Side-chain replacements in a minibinder against a nucleoid-associated protein

The binder covers a largely helical surface on a nucleoid-associated protein from Rhizobium meliloti, where aromatic and aliphatic side chains lie among charged ones and loops adjoin the helices. The target sequence may represent a single domain.

Target: MIDRNSRVGISGFFEKFLGVKRRHTETEITSEILDSTLKTVQQHQLELPPEITSRVKPRLLEIAEKRGSFEAEEFLSDFFGAHGGVEVKATFYKELERREIAGEAFNYDLDALPAGGPRKYVTNEGIRLVIPQSALSTFSQTSKDDWTTITIRTRRVTEQ

Starting binder, 64 residues in two helices: SLREFQRRVVYRSLMRQMERFRREIEEFYRENGGDDELYRELIREMDEYFYERWERFLERLRGQ

Computed backbone of the complex, before any changes:
Amino acid sequence: MIDRNSRVGISGFFEKFLGVKRRHTETEITSEILDSTLKTVQQHQLELPPEITSRVKPRLLEIAEKRGSFEAEEFLSDFFGAHGGVEVKATFYKELERREIAGEAFNYDLDALPAGGPRKYVTNEGIRLVIPQSALSTFSQTSKDDWTTITIRTRRVTEQ
Amino acid sequence: SLREFQRRVVYRSLMRQMERFRREIEEFYRENGGDDELYRELIREMDEYFYERWERFLERLRGQ
Repeated sequence: MIDRNSRVGISGFFEKFLGVKRRHTETEITSEILDSTLKTVQQHQLELPPEITSRVKPRLLEIAEKRGSFEAEEFLSDFFGAHGGVEVKATFYKELERREIAGEAFNYDLDALPAGGPRKYVTNEGIRLVIPQSALSTFSQTSKDDWTTITIRTRRVTEQ
Repeated sequence: SLREFQRRVVYRSLMRQMERFRREIEEFYRENGGDDELYRELIREMDEYFYERWERFLERLRGQ
């Protein structure tokens, strides 16, 4: 029985029900914010500087540590700065809508932004890189004069 | 305009969330029973919850 005794119990029951049925953990929302940011950066990569496009996760982690909580307009200002024009913001809001988190404010869960996962990149020319954590010491990138040089020092390369 | 686009996106997102949550309340009520008055009160609490989230968003947007 939901409530036999009083209307006072209805609000308490609703809050408990909300807590149980709210499937968006802060971990899940934090991950979805990262994915939304990655998609937005990818769509606008030609208009964004390398310090944004090559450092999405580290930059997001810095913002999350500093702010503690996510709000979309504050985040767009922190992450994109002067590069967050109308089209960038519109893309970001569309990505939030797709994930049903638009208009929400949440506390970041830093555990959803692990430092230990593989780093993934894609170049303008379509080259895709997946760098396992254990291989990061073999990988470096340097950006100069609108060009990025990627260096991988390895013992052996095998065709598959 | 951008602000008009943002309001529309957020409104749609909140309405979808509310619709999903309404279905979960209906499913819970169907599985566990209860009278119609209790169900209506739960729906009213849900409506107030989402209305407050919408109002908080509008306040944040005006502060831009």

All structures, and all judgments of whether binding rises, falls or holds, come from computation rather than measurement. Each trial alters the parent sequence, the best design up to that point. The starting binder cannot be placed reliably on the target.

(1) Variant V9W/R60F behaves in the prediction as a compromised binder. The replacements put aromatic rings on the first and second helices, respectively. Neither variant nor parent has a dependable pose, so contacts cannot explain the decline.

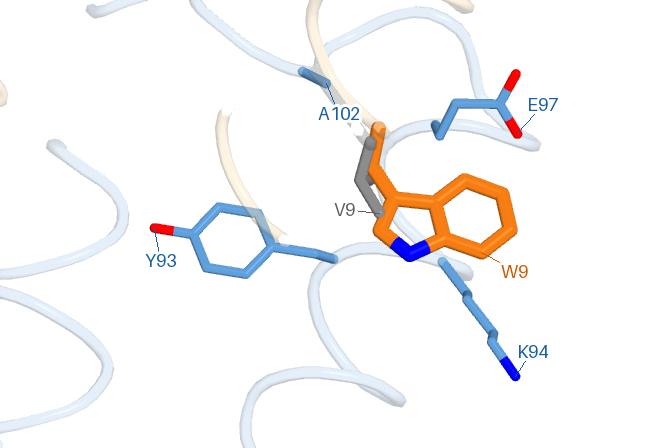
V9W near target Y93, K94, E97 and A102, with the old side chain gray, the new one orange and target residues blue. The close-ups each come from a single predicted structure, whose polar contacts are dashed; the description keeps to bonds found in a majority of the models.

(2) From what the model says, L14R with F21Q likely diminishes binding. Two hydrophobic side chains on the first helix become polar. This may remove surface suited to burial, but the binder's placement remains uncertain.

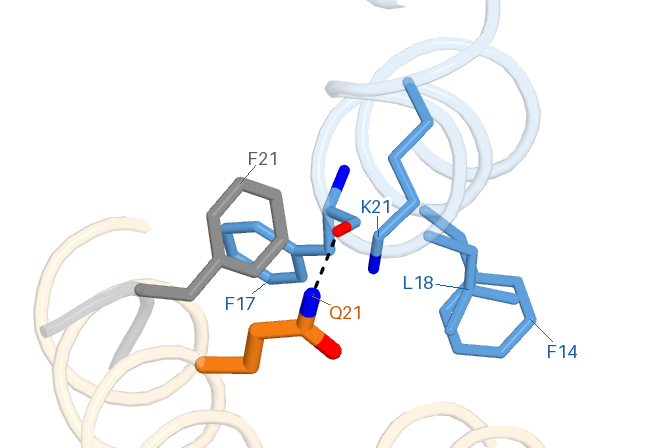
F21Q near target F14, F17, L18 and K21.

(3) In comparison to the parent sequence, the binder carrying S13T and L42M shows a large predicted gain in affinity. A defined pose emerges, with T13 on the first helix against target E100 and A102, and M42 on the second against target F13 and F14. Threonine's extra methyl group and methionine's flexibility plausibly improve the fit, though their contributions cannot be separated. Both are carried forward.

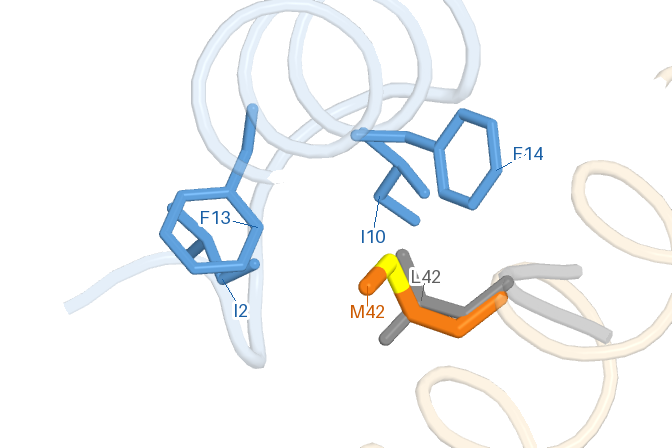
L42M near target I2, I10, F13 and F14.

(4) With T13A and E45K, the binder is expected to bind much less tightly. In the parent, T13 meets target E100 and A102, while E45 on the second helix hydrogen-bonds to target S11 and rests against target F14. The variant has no reliable pose, perhaps because alanine fills too little space or lysine cannot accept that hydrogen bond.

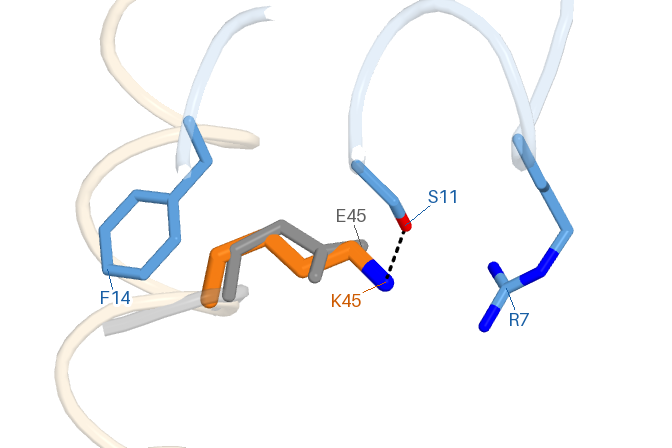
E45K near target R7, S11 and F14.

(5) Variant R12M/E48Y is modelled as a severely compromised binder. R12 on the first helix forms a salt bridge with target E97, despite the like charge of target K94 nearby, whereas methionine only grazes E97. Position 48 has no steady contact in either form. Binder R53 gains contact with target E104, but M42 leaves target F14 and E45 loses its bond to target S11. The missing salt bridge is a plausible cause.

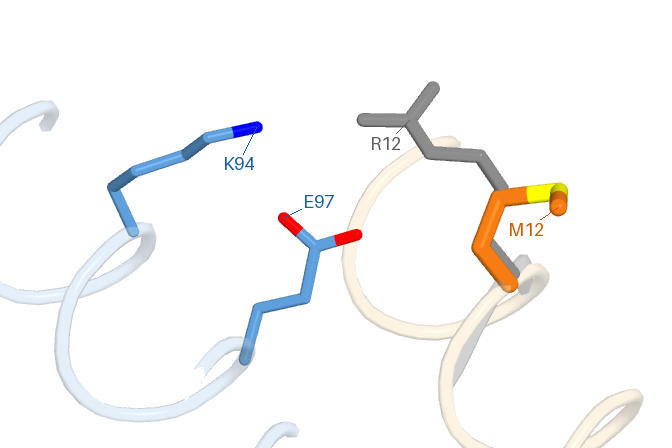
R12M near target K94 and E97.

(6) The model suggests that V10H with D35Q greatly diminishes binding. V10 on the first helix nestles against target Y93, A102 and G103, while D35, in the binder's loop, makes no lasting contact. The pose becomes uncertain, possibly because a polar ring fits poorly in valine's place.

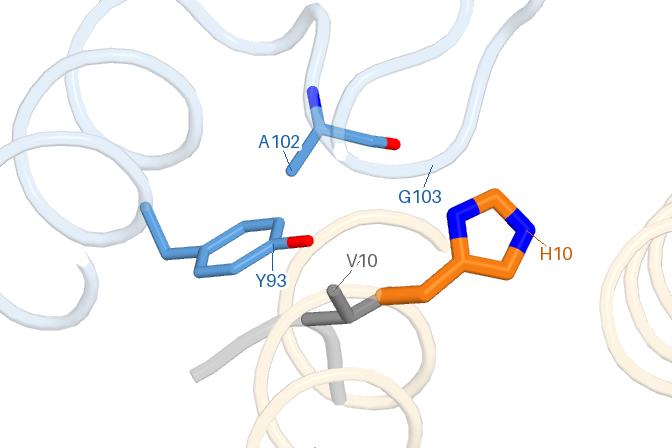
V10H near target Y93, A102 and G103.

(7) Relative to the parent sequence, the binder carrying Q6K and E24S shows a predicted gain in affinity. On the first helix, K6 turns glutamine's hydrogen bond with target E73 into a salt bridge and still lies along target Y93. Position 24 gives up a salt bridge with target K21, and serine touches target F17 instead. The new charge pair may outweigh the lost one, although neither replacement is tested alone. Both are retained.

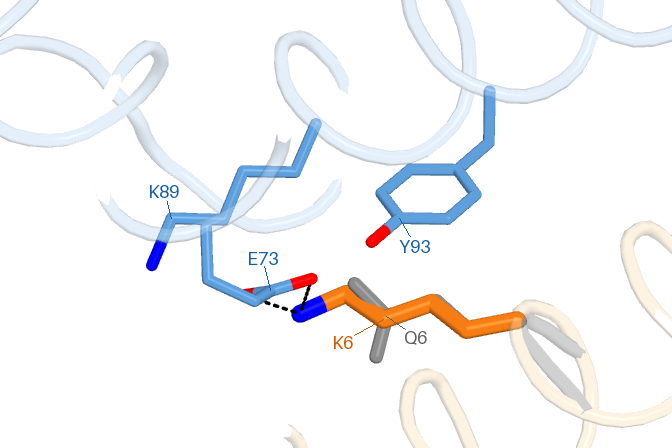
Q6K near target E73, K89 and Y93.

(8) With R12K and T13M, the binder is expected to bind far more weakly. The parent's R12 pairs with target E97, and T13 fits against target E100, I101 and A102; the variant cannot be placed with confidence. Since lysine preserves the charge, the cause may be its shorter reach, methionine's bulk, or both.

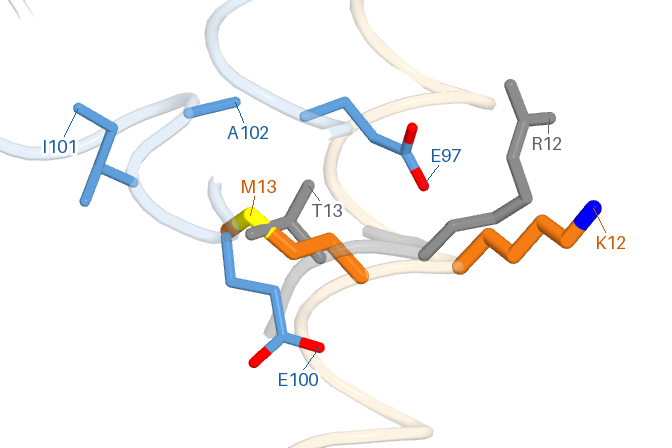
T13M and R12K near target E97, E100, I101 and A102.

(9) Variant R12H/F21S behaves computationally as a poorer binder. Histidine keeps a hydrogen bond to target E97 in place of the salt bridge. F21 on the first helix contacts target F14, F17, L18 and K21, none of which serine holds. Binder E41 gains a salt bridge with target R7, while M42 leaves target F17. Uncovering the hydrophobic patch probably contributes to the loss.

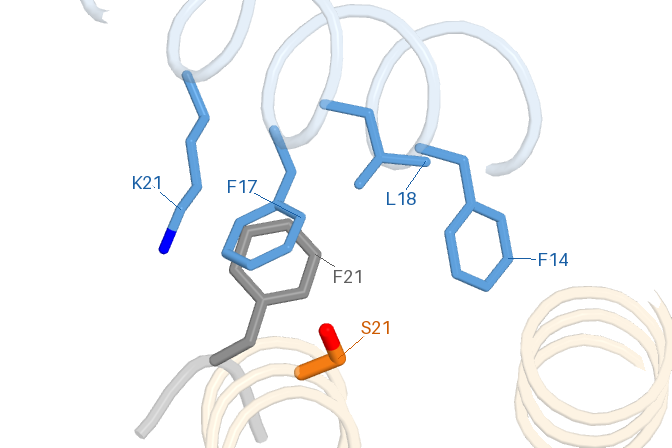
F21S near target F14, F17, L18 and K21.

(10) According to the model, I25V with Y49S likely weakens binding. I25 on the first helix reaches target F17, and Y49 on the second covers target F14 and L18. Both smaller side chains lose these contacts, while binder M42 slips from target F14 and E45 from target S11. This patch appears to need large side chains.

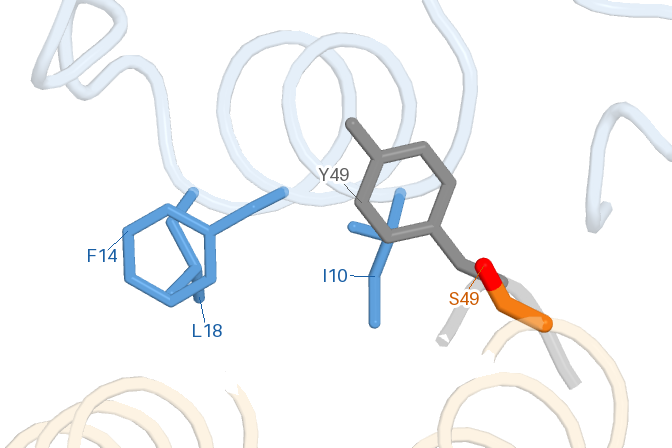
Y49S near target I10, F14 and L18.

(11) Compared with the parent sequence, the binder carrying L2M and R12E shows a large predicted loss of affinity. L2, at the start of the first helix, sits against target V86, K89 and A90, and R12 pairs with target E97. No trustworthy pose remains. Repulsion between the new glutamate and target E97 is a likelier explanation than the conservative change at position 2.

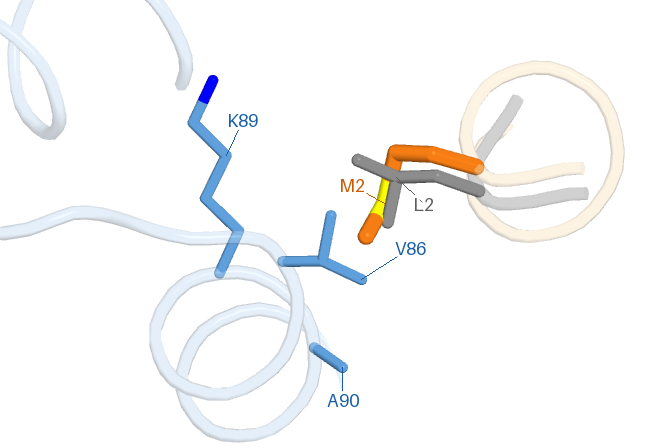
L2M near target V86, K89 and A90.

(12) With F28L and L38I, the binder is expected to bind about as tightly. Leucine at position 28, on the first helix, keeps target F13 but loses target F17. Position 38, on the second, trades a glancing contact with target I10 for packing against target I2. These changes may offset each other, and the parent sequence stays unchanged.

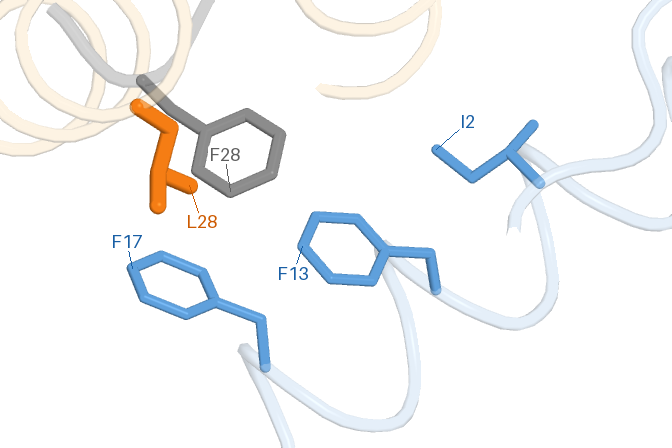
F28L near target I2, F13 and F17.

(13) Variant V10A/E45R is predicted to be a badly compromised binder. Alanine loses target Y93 and only brushes target A102 and G103. Arginine preserves the hydrogen bond to target S11 and the contact with target F14, and binder F57 gains contact with target G103. The lost valine packing is the clearer defect, although charge reversal at position 45 may also matter.

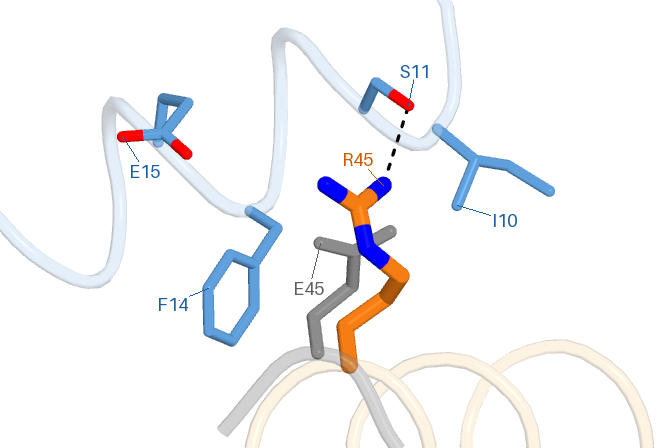
E45R near target I10, S11, F14 and E15.

(14) From what the model says, V10G with R60D likely diminishes binding sharply, and the pose is no longer dependable. Glycine removes the side chain that meets target Y93, A102 and G103 and tends to destabilize helices. Aspartate puts a negative charge where R60, late in the second helix, forms a salt bridge with target E71. Either could account for the result.

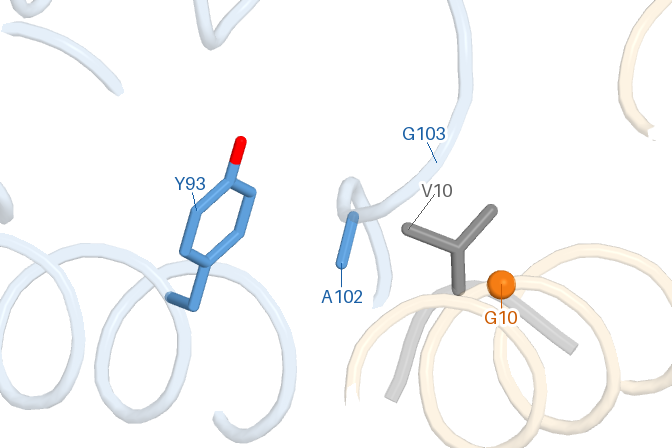
V10G near target Y93, A102 and G103.

(15) In comparison to the parent sequence, the binder carrying Q17N and R60Q gains predicted affinity. N17 on the first helix retains the hydrogen bond to the backbone of target E100. Q60 replaces the salt bridge to target E71 with a hydrogen bond and also contacts target E73. Binder R56 now pairs with target E71 and F57 meets target Y93, while E41 leaves target I10 and Q64 leaves target E73. Position 60 thus seems not to need a charge when a neighbor supplies one. Both replacements are kept.

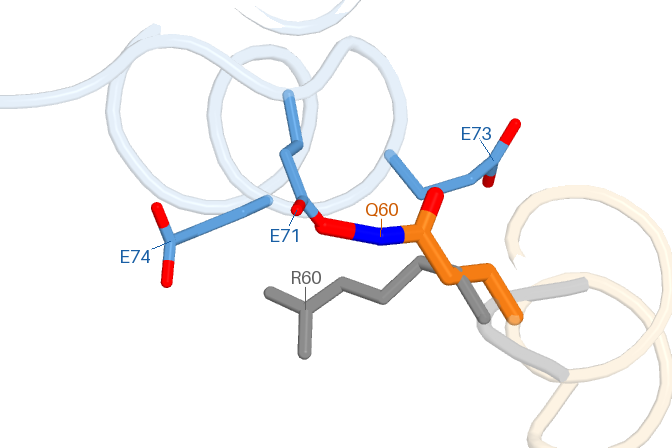
R60Q near target E71, E73 and E74.

(16) With N17Y and R20W, the binder is expected to bind much less tightly. In the parent, N17 bonds to the backbone of target E100, and R20 on the same helix forms a salt bridge with its side chain, despite lying against target R23. The variant has no reliable placement, suggesting that this loop accommodates polar partners better than bulky rings.

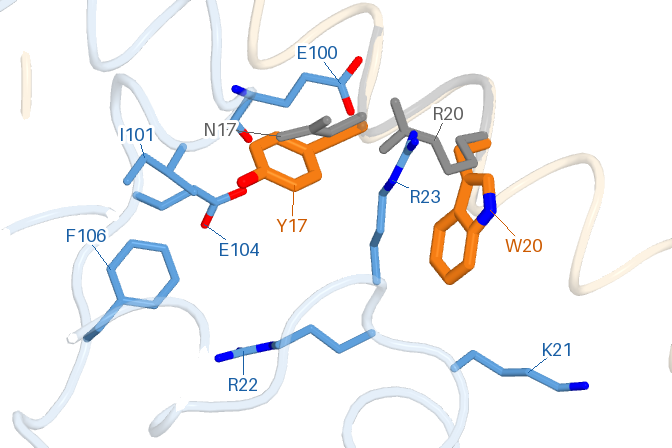
N17Y and R20W, laid onto the parent's pose, near target K21, R22, R23, E100, I101, E104 and F106.

(17) Variant V10T/E48L behaves in the model as a far poorer binder, with an uncertain pose. V10 contacts target Y93 and G103, whereas E48 has no steady partner. Threonine is close to valine in shape, so its hydroxyl may be unwelcome here, though an indirect effect of leucine cannot be excluded.

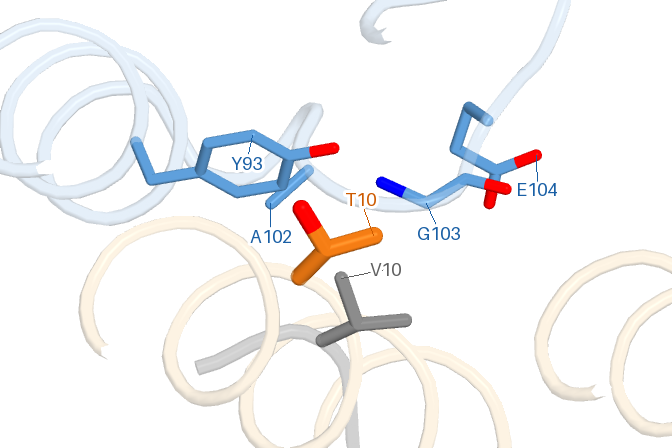
V10T, laid onto the parent's pose, near target Y93, A102, G103 and E104.

(18) The model indicates that R53W with R56M likely reduces binding greatly. On the parent's second helix, R53 lightly touches target G103, E104 and A105, and R56 pairs with target E71. The variant cannot be positioned confidently, perhaps because two positive charges disappear from beside an acidic surface.

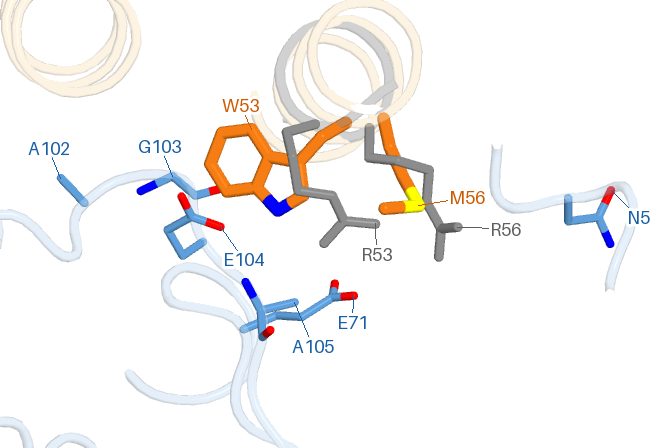
R53W and R56M, laid onto the parent's pose, near target N5, E71, A102, G103, E104 and A105.

(19) Relative to the parent sequence, the binder carrying M46K and L61I shows a predicted gain in affinity. Both lie on the second helix, and both make a marginal contact firmer: K46 with target F14, presumably through its aliphatic stem, and I61 with target E73. Binder E41 also regains target I10, and R53 forms a salt bridge with target E71. The benefit may be spread over these adjustments, and both replacements are adopted.

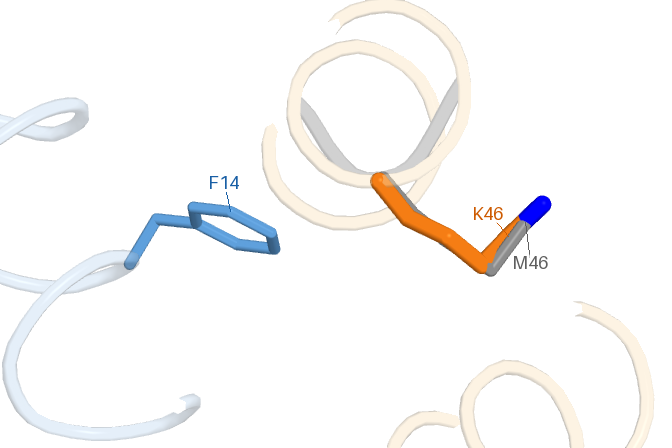
M46K near target F14.

The best design overall carries Q6K, S13T, Q17N, E24S, L42M, M46K, R60Q and L61I. It has a confidently modelled interface and is predicted to bind far better than the starting binder.

Final sequence: SLREFKRRVVYRTLMRNMERFRRSIEEFYRENGGDDELYREMIREKDEYFYERWERFLEQIRGQ

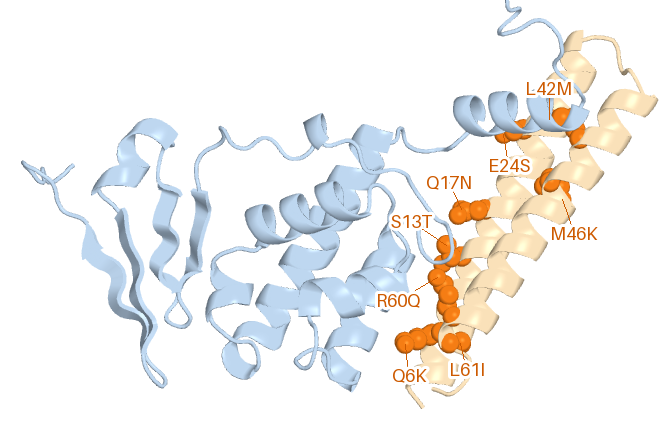
The final complex, with the target pale blue, the binder pale orange and side chains that differ from the start as orange spheres.

Because replacements come in pairs, the preferences of single positions are inferences. The predictions favor broad hydrophobic cover of target F13, F14, F17 and L18 by binder F21, I25, M42 and Y49, with leucine an apparently tolerable alternative to F28. Beside target Y93 and the loop from E100 to G103, they favor compact, branched side chains: valine at binder position 10 and threonine at 13. Every variant that alters V10, whether to a smaller, larger or more polar residue, fares much worse.

Around these contacts, the predictions favor positive charges facing the target's glutamates: binder K6 with E73, R12 with E97, R20 with E100, and R53 and R56 with E71. Neutral amides suit binder position 17, at the backbone of target E100, and position 60, beside target E71. The changes to avoid are shrinking the hydrophobic cover, replacing R12, reversing the charge of binder E45, and substituting bulky rings for the polar binder residues at 17, 20 and 53.